Engineer: The target is a CSD domain-containing protein, CSD meaning cold-shock domain, and the sequence may be only part of the full protein. The site is a patch of aromatic side chains on its strands, bordered by charged and polar residues. The binder is a 76-residue minibinder.

Target: MEGSVKFFNRKKGFGFIHGEDGQDYFVHFSALPRGVFLRDNDKVSFESAQGERGLKAENVQLVAKASDLGLAPQRSPRGSEGQATEESQGDSQEPQEQQEEY

Starting binder: SLALMERIATLQRYIRIMKRWINAAIREIRRAKASGARGRRRRVRELTQDLIDYIEFLAELQRELRRVIRAYIAEQ

Co-folded model of the target and the binder:
């Protein structure tokens, strides 16, 4: 099944994929090939699974980078595979204030 | 703008999903504490770290939602 990455927190190593079935799937970095990192709007293929906590993605493979699809900000998301010294730009979340719950 | 409204809806959806994952992690911790299995303390510790990471991620989503709502209002 294919889907789009909707959010991936690199510090914590997890995020979400919006599947072509309209469902949202949790993805942990351990479901990715070694050295592969996801960015918002990347297109992926994955296997759906029911985990103890909910729907999750397994065997995740990068199908197309968002930059190659003309989606999302394109400044320099592809400097190196590891992104070791690269810092994100733009509307990053700020972990300071918490206002509400849903 | 329509883009900001869509981002608000997306953030709200993931906040709801993350709350479900937090609740599930809490249930897993309770089961692990009750199980009596060997290695219980280590398993509880690992599950608790997951829970902490999920709570911090929820806080990040909520902060981003507030920021996007403010941007939407500023455009009005």
């Amino acid at each position: 099944m294919e889907g789009s990455v909707k959010f991936f927190n690199r510090k914590k190593g997890f995020g979400f994929i919006h599947g072509e079935d309209g469902q949202d799937y949790f993805v942990h970095f351990s479901a990715l090939p070694r050295g592969v990192f996801l960015r918002d709007n990347d297109k992926v293929s994955f296997e759906s699974a029911q985990g103890e906590r909910g729907l999750k993605a397994e065997n995740v493979q990068l199908v197309a980078k968002a930059s190659d699809l003309g989606l999302a900000p394109q400044r320099s998301p592809r400097g190196s595979e590891g992104q070791a010294t690269e810092e994100s730009q733009g509307d990053s979340q700020e972990p300071q204030e918490q206002q509400e719950e849903y | 703008s329509l883009a900001l409204m869509e981002r608000i809806a997306t953030l709200q959806r993931y906040i709801r999903i993350m709350k479900r994952w937090i609740n599930a992690a809490i249930r897993e911790i309770r089961r692990a504490k009750a199980s009596g299995a060997r290695g219980r303390r280590r398993r509880v510790r690992e599950l608790t770290q997951d829970l902490i990471d999920y709570i911090e991620f929820l806080a990040e989503l909520q902060r981003e939602l507030r920021r996007v709502i403010r941007a939407y209002i500023a455009e009005q």

How do they meet?

Analyst: Every structure and binding outcome discussed here is computed, not measured. Two binder helices lie across the target's Phe7, Phe14, Phe16 and Phe26. Helix 1 covers this patch with Tyr14, Ile17, Met18 and Trp21, and helix 2 with Tyr54, Phe57 and Leu61. Around them, salt bridges reach the target's Lys12, Asp24, Glu52 and Arg53.

Engineer: Each trial builds on the best design so far, the incumbent, and is compared with it. What does the binder swap R13M, on helix 1, do?

Analyst: Predicted binding is much weaker. Arg13 forms a salt bridge with target Asp24, whereas methionine only rests against it. Losing the charge pair probably outweighs the packing gained elsewhere, on target Phe14 and Phe26.

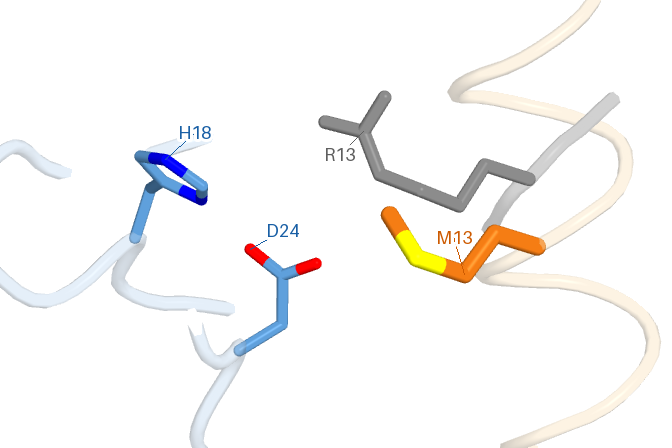
R13M beside target His18 and Asp24, with the old side chain gray, the new one orange and target residues blue. Each close-up shows one of several predicted models, with close polar atoms joined by dashes; the text counts only contacts that most of the models share.

Engineer: What about R13Y, with R66H on helix 2?

Analyst: This variant is predicted to bind far worse. It has no reliable placement, so its contacts are unknown. Arg66 had no stable target partner, which points toward the lost bridge to target Asp24, though the swaps aren't separated.

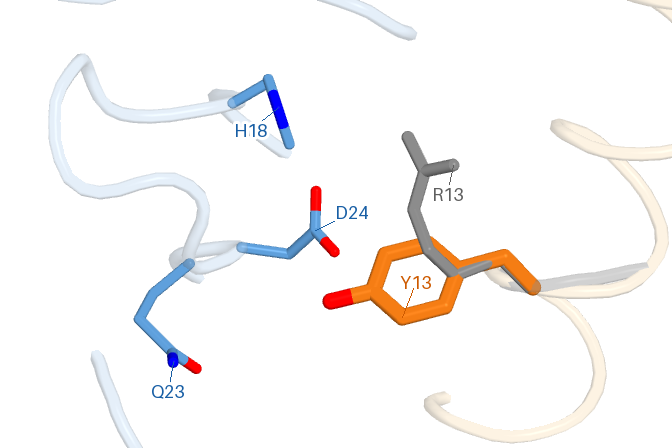
R13Y, laid onto the earlier design's pose, with target His18, Gln23 and Asp24.

Engineer: And R13K, I17M and A25I, all on helix 1?

Analyst: Predicted binding is essentially unchanged, so the incumbent stays. In a shifted pose, Lys13 keeps the bridge to target Asp24, Met17 meets target Phe16 and Asp24 as isoleucine did, and Ile25 leans on target Arg53, which alanine only grazed. Lysine seems an adequate source of positive charge.

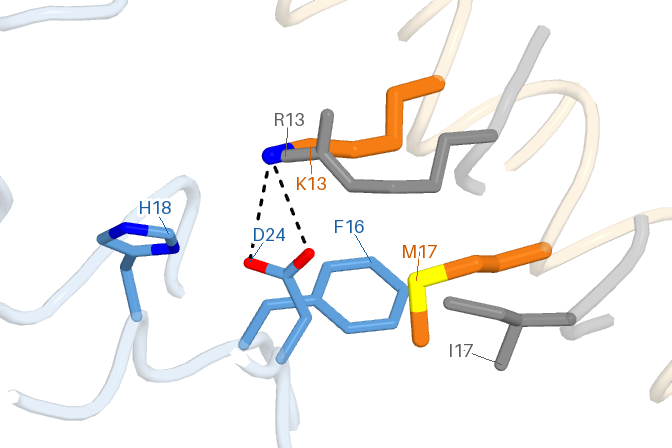
I17M and R13K with target Phe16, His18 and Asp24.

Engineer: How does Y14E fare alongside E64S on helix 2?

Analyst: Predicted affinity is far lower, and no dependable pose emerges. Tyr14 lay against target Lys6, Phe16 and Asp24, hydrogen-bonding to the last, while Glu64 had no lasting contact. Replacing a ring with an acid beside that aspartate is the likelier cause.

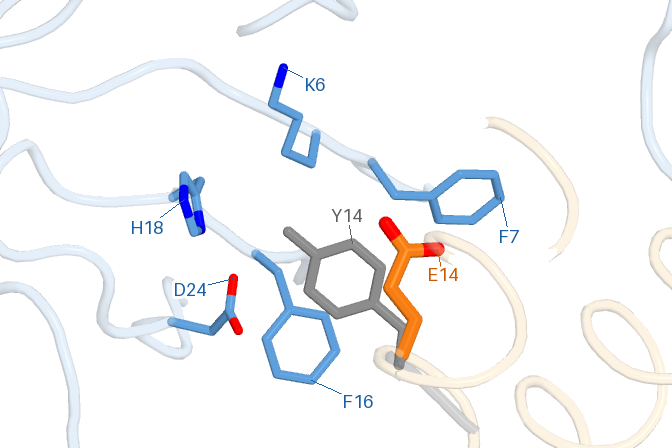
Y14E, superimposed on the earlier design's pose, with target Lys6, Phe7, Phe16, His18 and Asp24.

Engineer: What comes of W21M with E64Y?

Analyst: Predicted binding is improved, and this becomes the incumbent. Trp21 touched target Phe26, Arg53 and Gly54. As the binder shifts, the flexible Met21 meets target Phe16, Phe26 and Arg53, and Tyr64 gains contact with target Phe7. Fuller coverage of the aromatic patch may explain it, but neither swap can be credited alone.

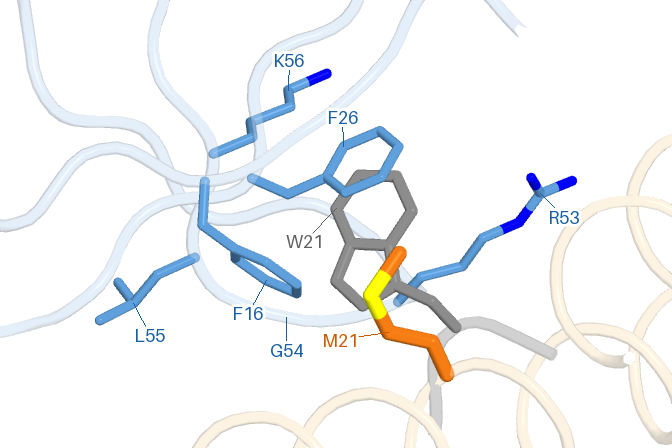
W21M with target Phe16, Phe26, Arg53, Gly54, Leu55 and Lys56.

Engineer: On that design, what does L61I do?

Analyst: It is predicted to bind better and is carried forward. Both side chains contact target Phe7, but the pose adjusts: binder Phe57 now reaches that ring too, while binder Glu28 stops packing against target Arg53. Isoleucine branches nearer the backbone, which may seat helix 2 more snugly.

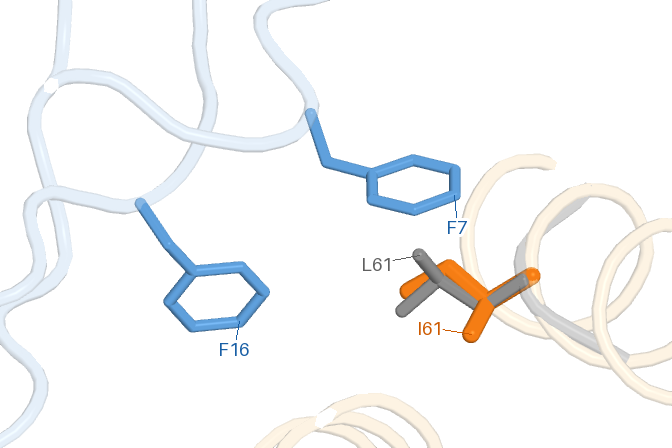
L61I with target Phe7 and Phe16, the old binder laid onto the new pose.

Engineer: And next door, E60D?

Analyst: Predicted binding is sharply reduced. Glu60 hydrogen-bonds to target Asn9 and pairs with target Arg75. In a shifted pose, Asp60 only brushes that asparagine. The charge is identical, so being one carbon shorter probably puts both partners out of reach.

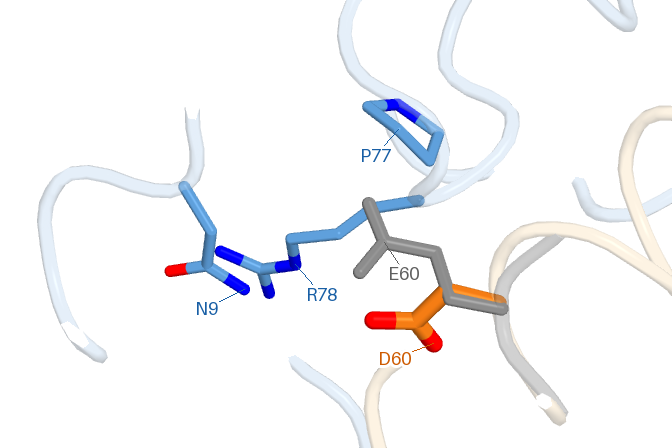
E60D with target Asn9, Pro77 and Arg78, the old binder laid onto the new pose.

Engineer: What happens with D50Q, earlier on helix 2?

Analyst: Predicted affinity is lower. The salt bridge from Asp50 to target Arg53 becomes a hydrogen bond, the binder moves, and its Glu28 loses packing with target Glu52. A neutral amide seems an incomplete substitute for the acid.

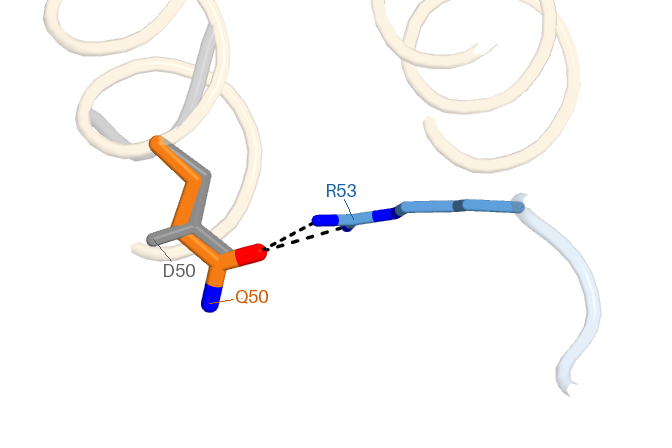
D50Q with target Arg53, the old binder laid onto the new pose.

Engineer: How does R13M behave on the present incumbent?

Analyst: Predicted binding is weaker again, though the drop is smaller than before. The pose shifts, and Met13 touches target Asp24 without replacing arginine's salt bridge. That pairing appears useful in both backgrounds.

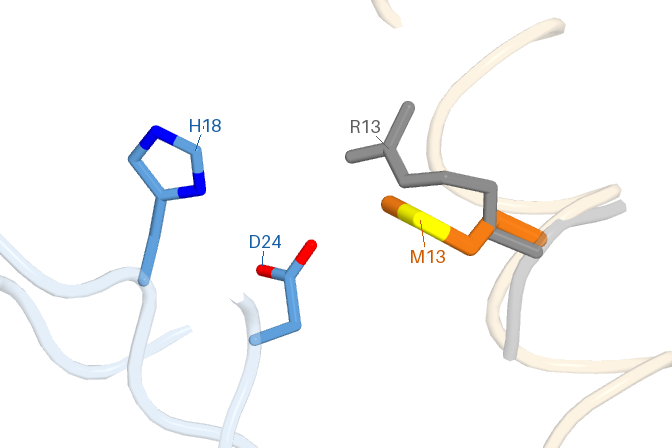
R13M with target His18 and Asp24.

Engineer: What about E28R on helix 1, with F57L and Y64L?

Analyst: The combination is predicted to bind much worse, and its placement is uncertain. Glu28 had bridged to target Arg53, Phe57 had covered target Phe7, Asn9, Phe14, Gly15 and Phe16, and Tyr64 had met target Phe7 and Arg75. The charge reversal or either lost ring could be responsible.

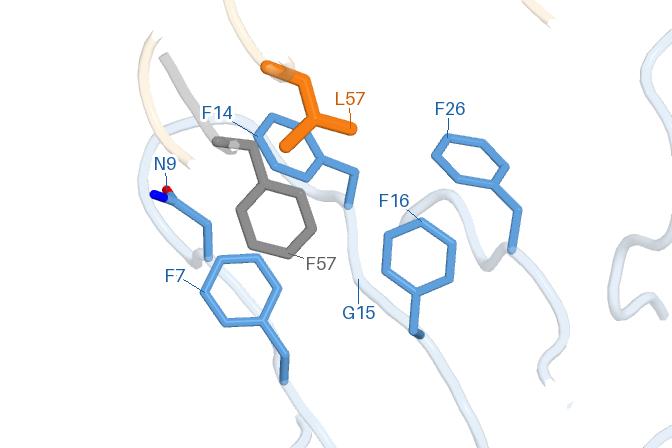
F57L with target Phe7, Asn9, Phe14, Gly15, Phe16 and Phe26.

Engineer: And E28Y by itself?

Analyst: Predicted binding is greatly reduced. Glu28 sits near the like-charged target Glu52 but pairs with target Arg53. Tyrosine touches both and hydrogen-bonds to the glutamate, yet the salt bridge goes, and binder Tyr54 loses its packing against the arginine. Those losses apparently cost more than relieving the repulsion gains.

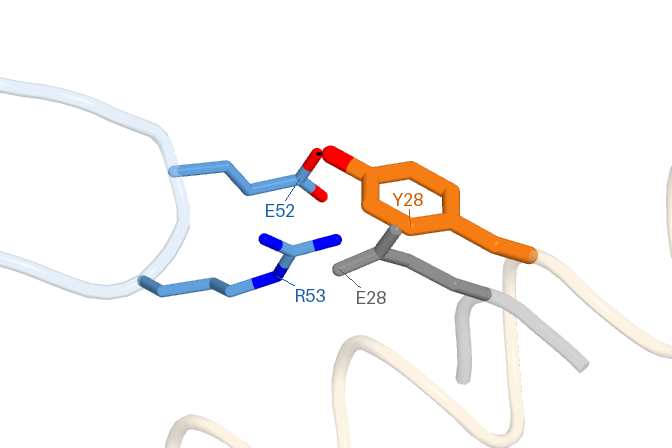
E28Y with target Glu52 and Arg53.

Engineer: This trial combines Y14F, M21F and Y64E. What follows?

Analyst: Predicted affinity is about the same, and the incumbent stands. Binder Phe14 keeps tyrosine's contacts with target Lys6, Phe7, Phe16 and Asp24, minus the hydrogen bond. Phe21 adds target Gly54 to methionine's contacts, and Glu64 still lies against target Phe7 and Arg75. Binder Arg7 also gains a hydrogen bond to target Gln74, so gains and losses may cancel.

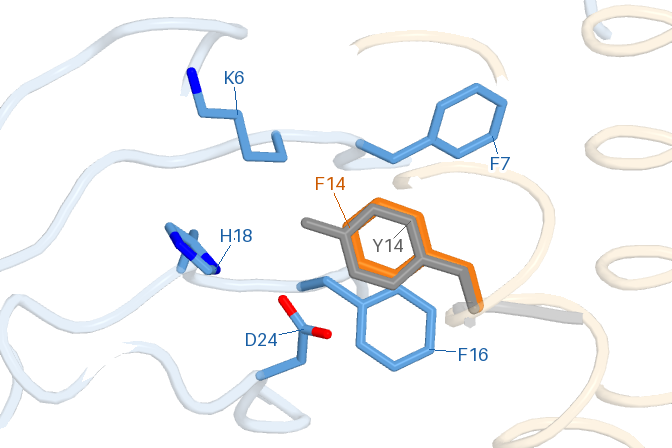
Y14F with target Lys6, Phe7, Phe16, His18 and Asp24.

Engineer: What of A24W on helix 1, with Y64D?

Analyst: Predicted binding is far weaker. Ala24 touched target Arg53; Trp24 also reaches target Glu52 and hydrogen-bonds to its backbone. However, the pose moves and binder Glu28 and Arg31 lose their bridges to that loop, perhaps displaced by the bulky ring. Asp64 keeps target Phe7 but loses target Arg75, which may contribute.

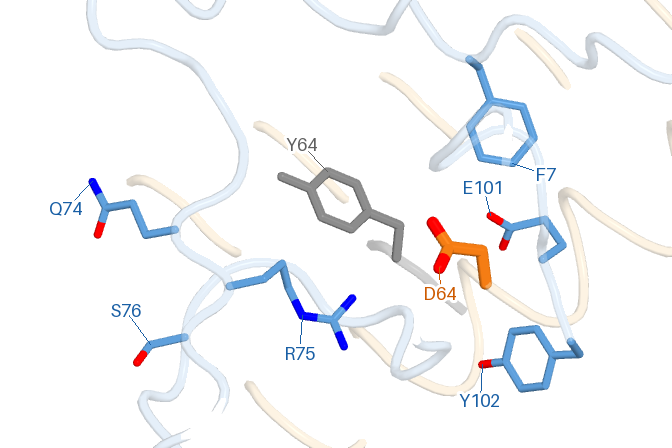
Y64D with target Phe7, Gln74, Arg75, Ser76, Glu101 and Tyr102.

Engineer: How does F57I do alone?

Analyst: Predicted affinity is much lower. Phe57 spans the middle of the patch, including target Phe7 and Phe16, whereas Ile57 reaches only target Phe14 and Phe26. The binder shifts, and its Tyr14 loses target Lys6 and the hydrogen bond to target Asp24. The broad ring seems to matter beyond simply being hydrophobic.

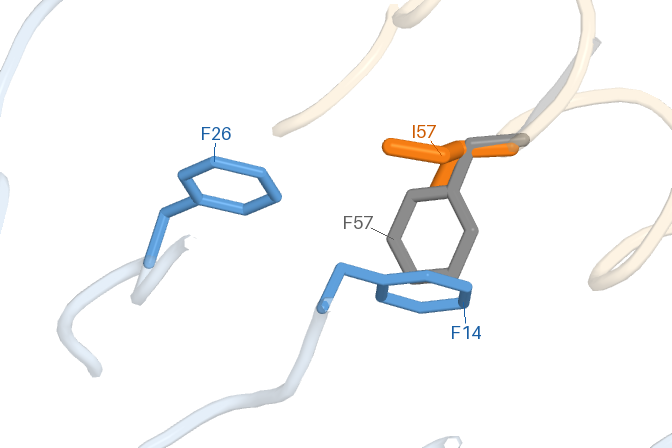
F57I with target Phe14 and Phe26, the old binder laid onto the new pose.

Engineer: Back at position 50, what does D50V do?

Analyst: It is predicted to bind worse. Valine scarcely reaches target Arg53, aspartate's salt-bridge partner, and in the altered pose binder Asp53 stops packing against target Lys12. As with glutamine, the missing charge is the likely reason.

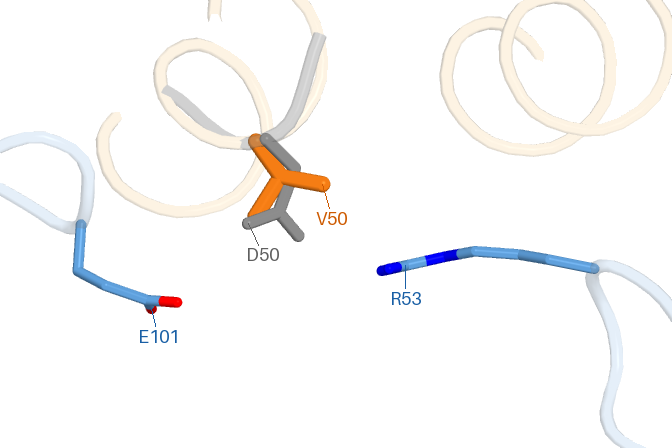
D50V with target Arg53 and Glu101.

Engineer: And E56D, also on helix 2?

Analyst: Predicted binding is reduced. Both acids lie against target Lys12 and form a salt bridge with it. The pose shifts, but the contacts don't explain the loss.

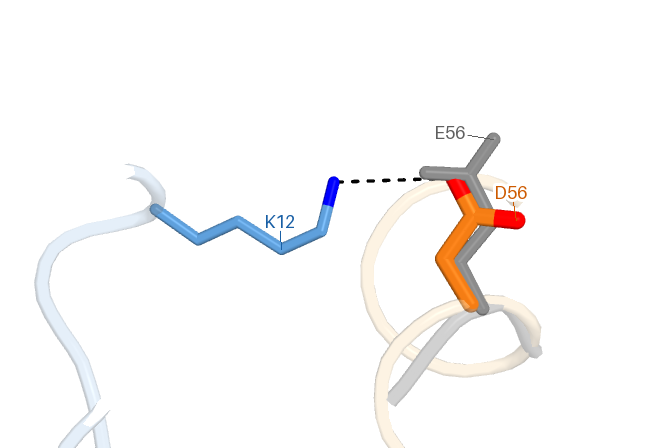
E56D with target Lys12, the old binder laid onto the new pose.

Engineer: What about D50T paired with E60G?

Analyst: Predicted binding is much weaker. Thr50 hardly meets target Arg53, losing that bridge, and Gly60 gives up the links to target Asn9 and Arg75. Glycine may also loosen the helix. Earlier single swaps at these positions suggest that both contribute.

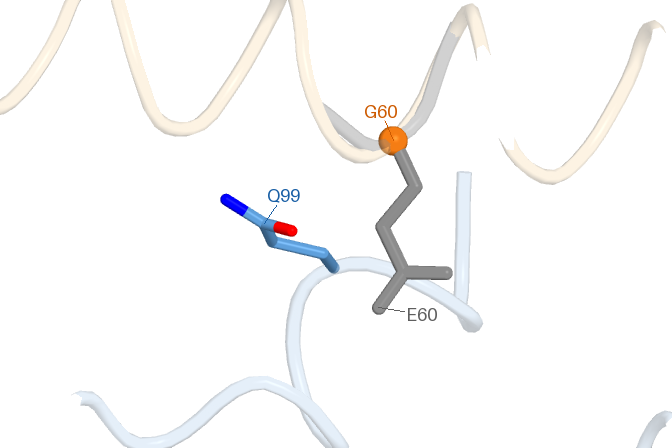
E60G with target Gln99, the old binder laid onto the new pose.

Engineer: How do R13D and Y14I fare together?

Analyst: Predicted affinity is lower. In a shifted pose, Asp13 finds a salt bridge with target Lys6 but puts negative charge beside target Asp24, arginine's former partner. Ile14 keeps target Phe7 and Phe16 while losing target Lys6 and Asp24. The new bridge may compensate only partly.

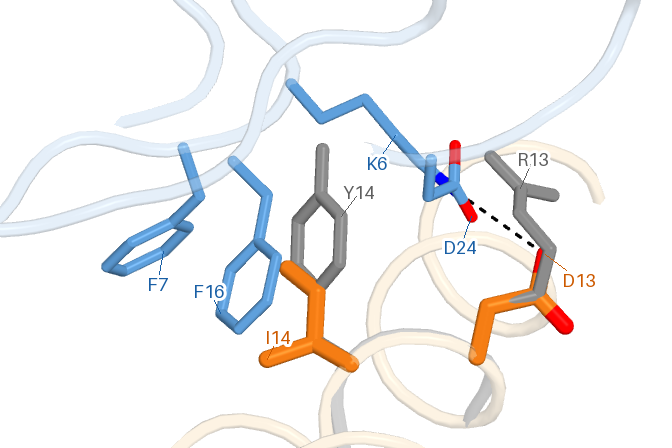
Y14I and R13D with target Lys6, Phe7, Phe16 and Asp24, the old binder laid onto the new pose.

Engineer: And Y14F, A25V and Y64E?

Analyst: Predicted binding is stronger, making this the incumbent. Val25 rests against target Arg53, where Ala25 had no consistent contact. Binder Phe14 and Glu64 keep the packing of the tyrosines they replace, though the hydrogen bond to target Asp24 goes. Those two swaps gave no gain alongside M21F, so the difference plausibly comes from adding Val25, keeping Met21, or both.

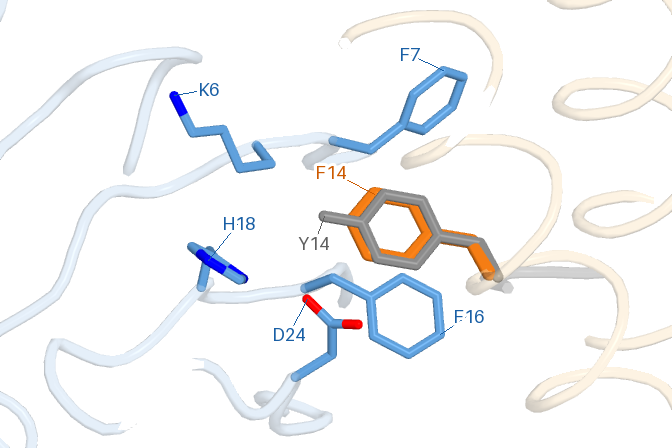
Y14F among target Lys6, Phe7, Phe16, His18 and Asp24.

Engineer: Which design is best overall?

Analyst: That one, which is predicted to bind far better than the start, with a confidently modelled interface. It carries Y14F, W21M, A25V and L61I, while position 64 has returned to its original glutamate.

Final binder: SLALMERIATLQRFIRIMKRMINAVIREIRRAKASGARGRRRRVRELTQDLIDYIEFLAEIQRELRRVIRAYIAEQ

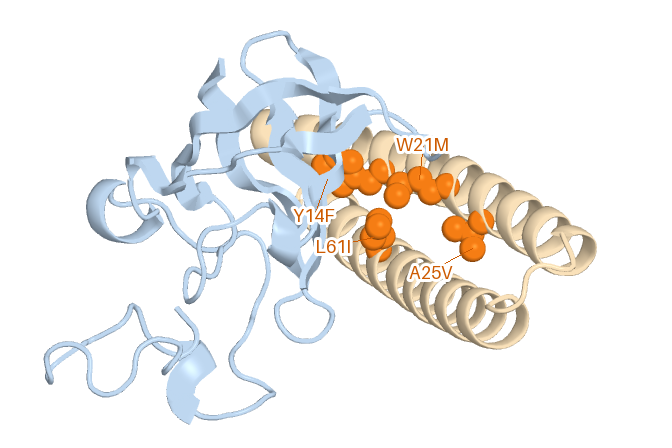
The whole final complex, with the target pale blue, the binder pale orange and side chains that differ from the start as orange spheres.

Engineer: So what does this target want from a binder?

Analyst: The predictions favor a hydrophobic center fitted to the target's exposed phenylalanines. On the binder, that means phenylalanine at 57 and an aromatic ring at 14, whose hydroxyl appears dispensable. Isoleucine is preferred to leucine at 61, with Ile17, Met18 and Tyr54 completing the surface. Met21 and Val25 suit the edge near target Arg53, although neither is tested alone.

Around that center, they favor complementary charges. Binder position 13 should be positive, facing target Asp24, and positions 28 and 50 acidic, facing target Arg53. Glutamate is preferred at 56, for target Lys12, and at 60, for target Asn9 and Arg75.

They disfavor removing those charges, shortening Glu56 or Glu60 to aspartate, and trading the ring at 57 for an aliphatic side chain. A nonaromatic residue at 14 and tryptophan at 24 also look unfavorable, though that evidence comes only from combined swaps.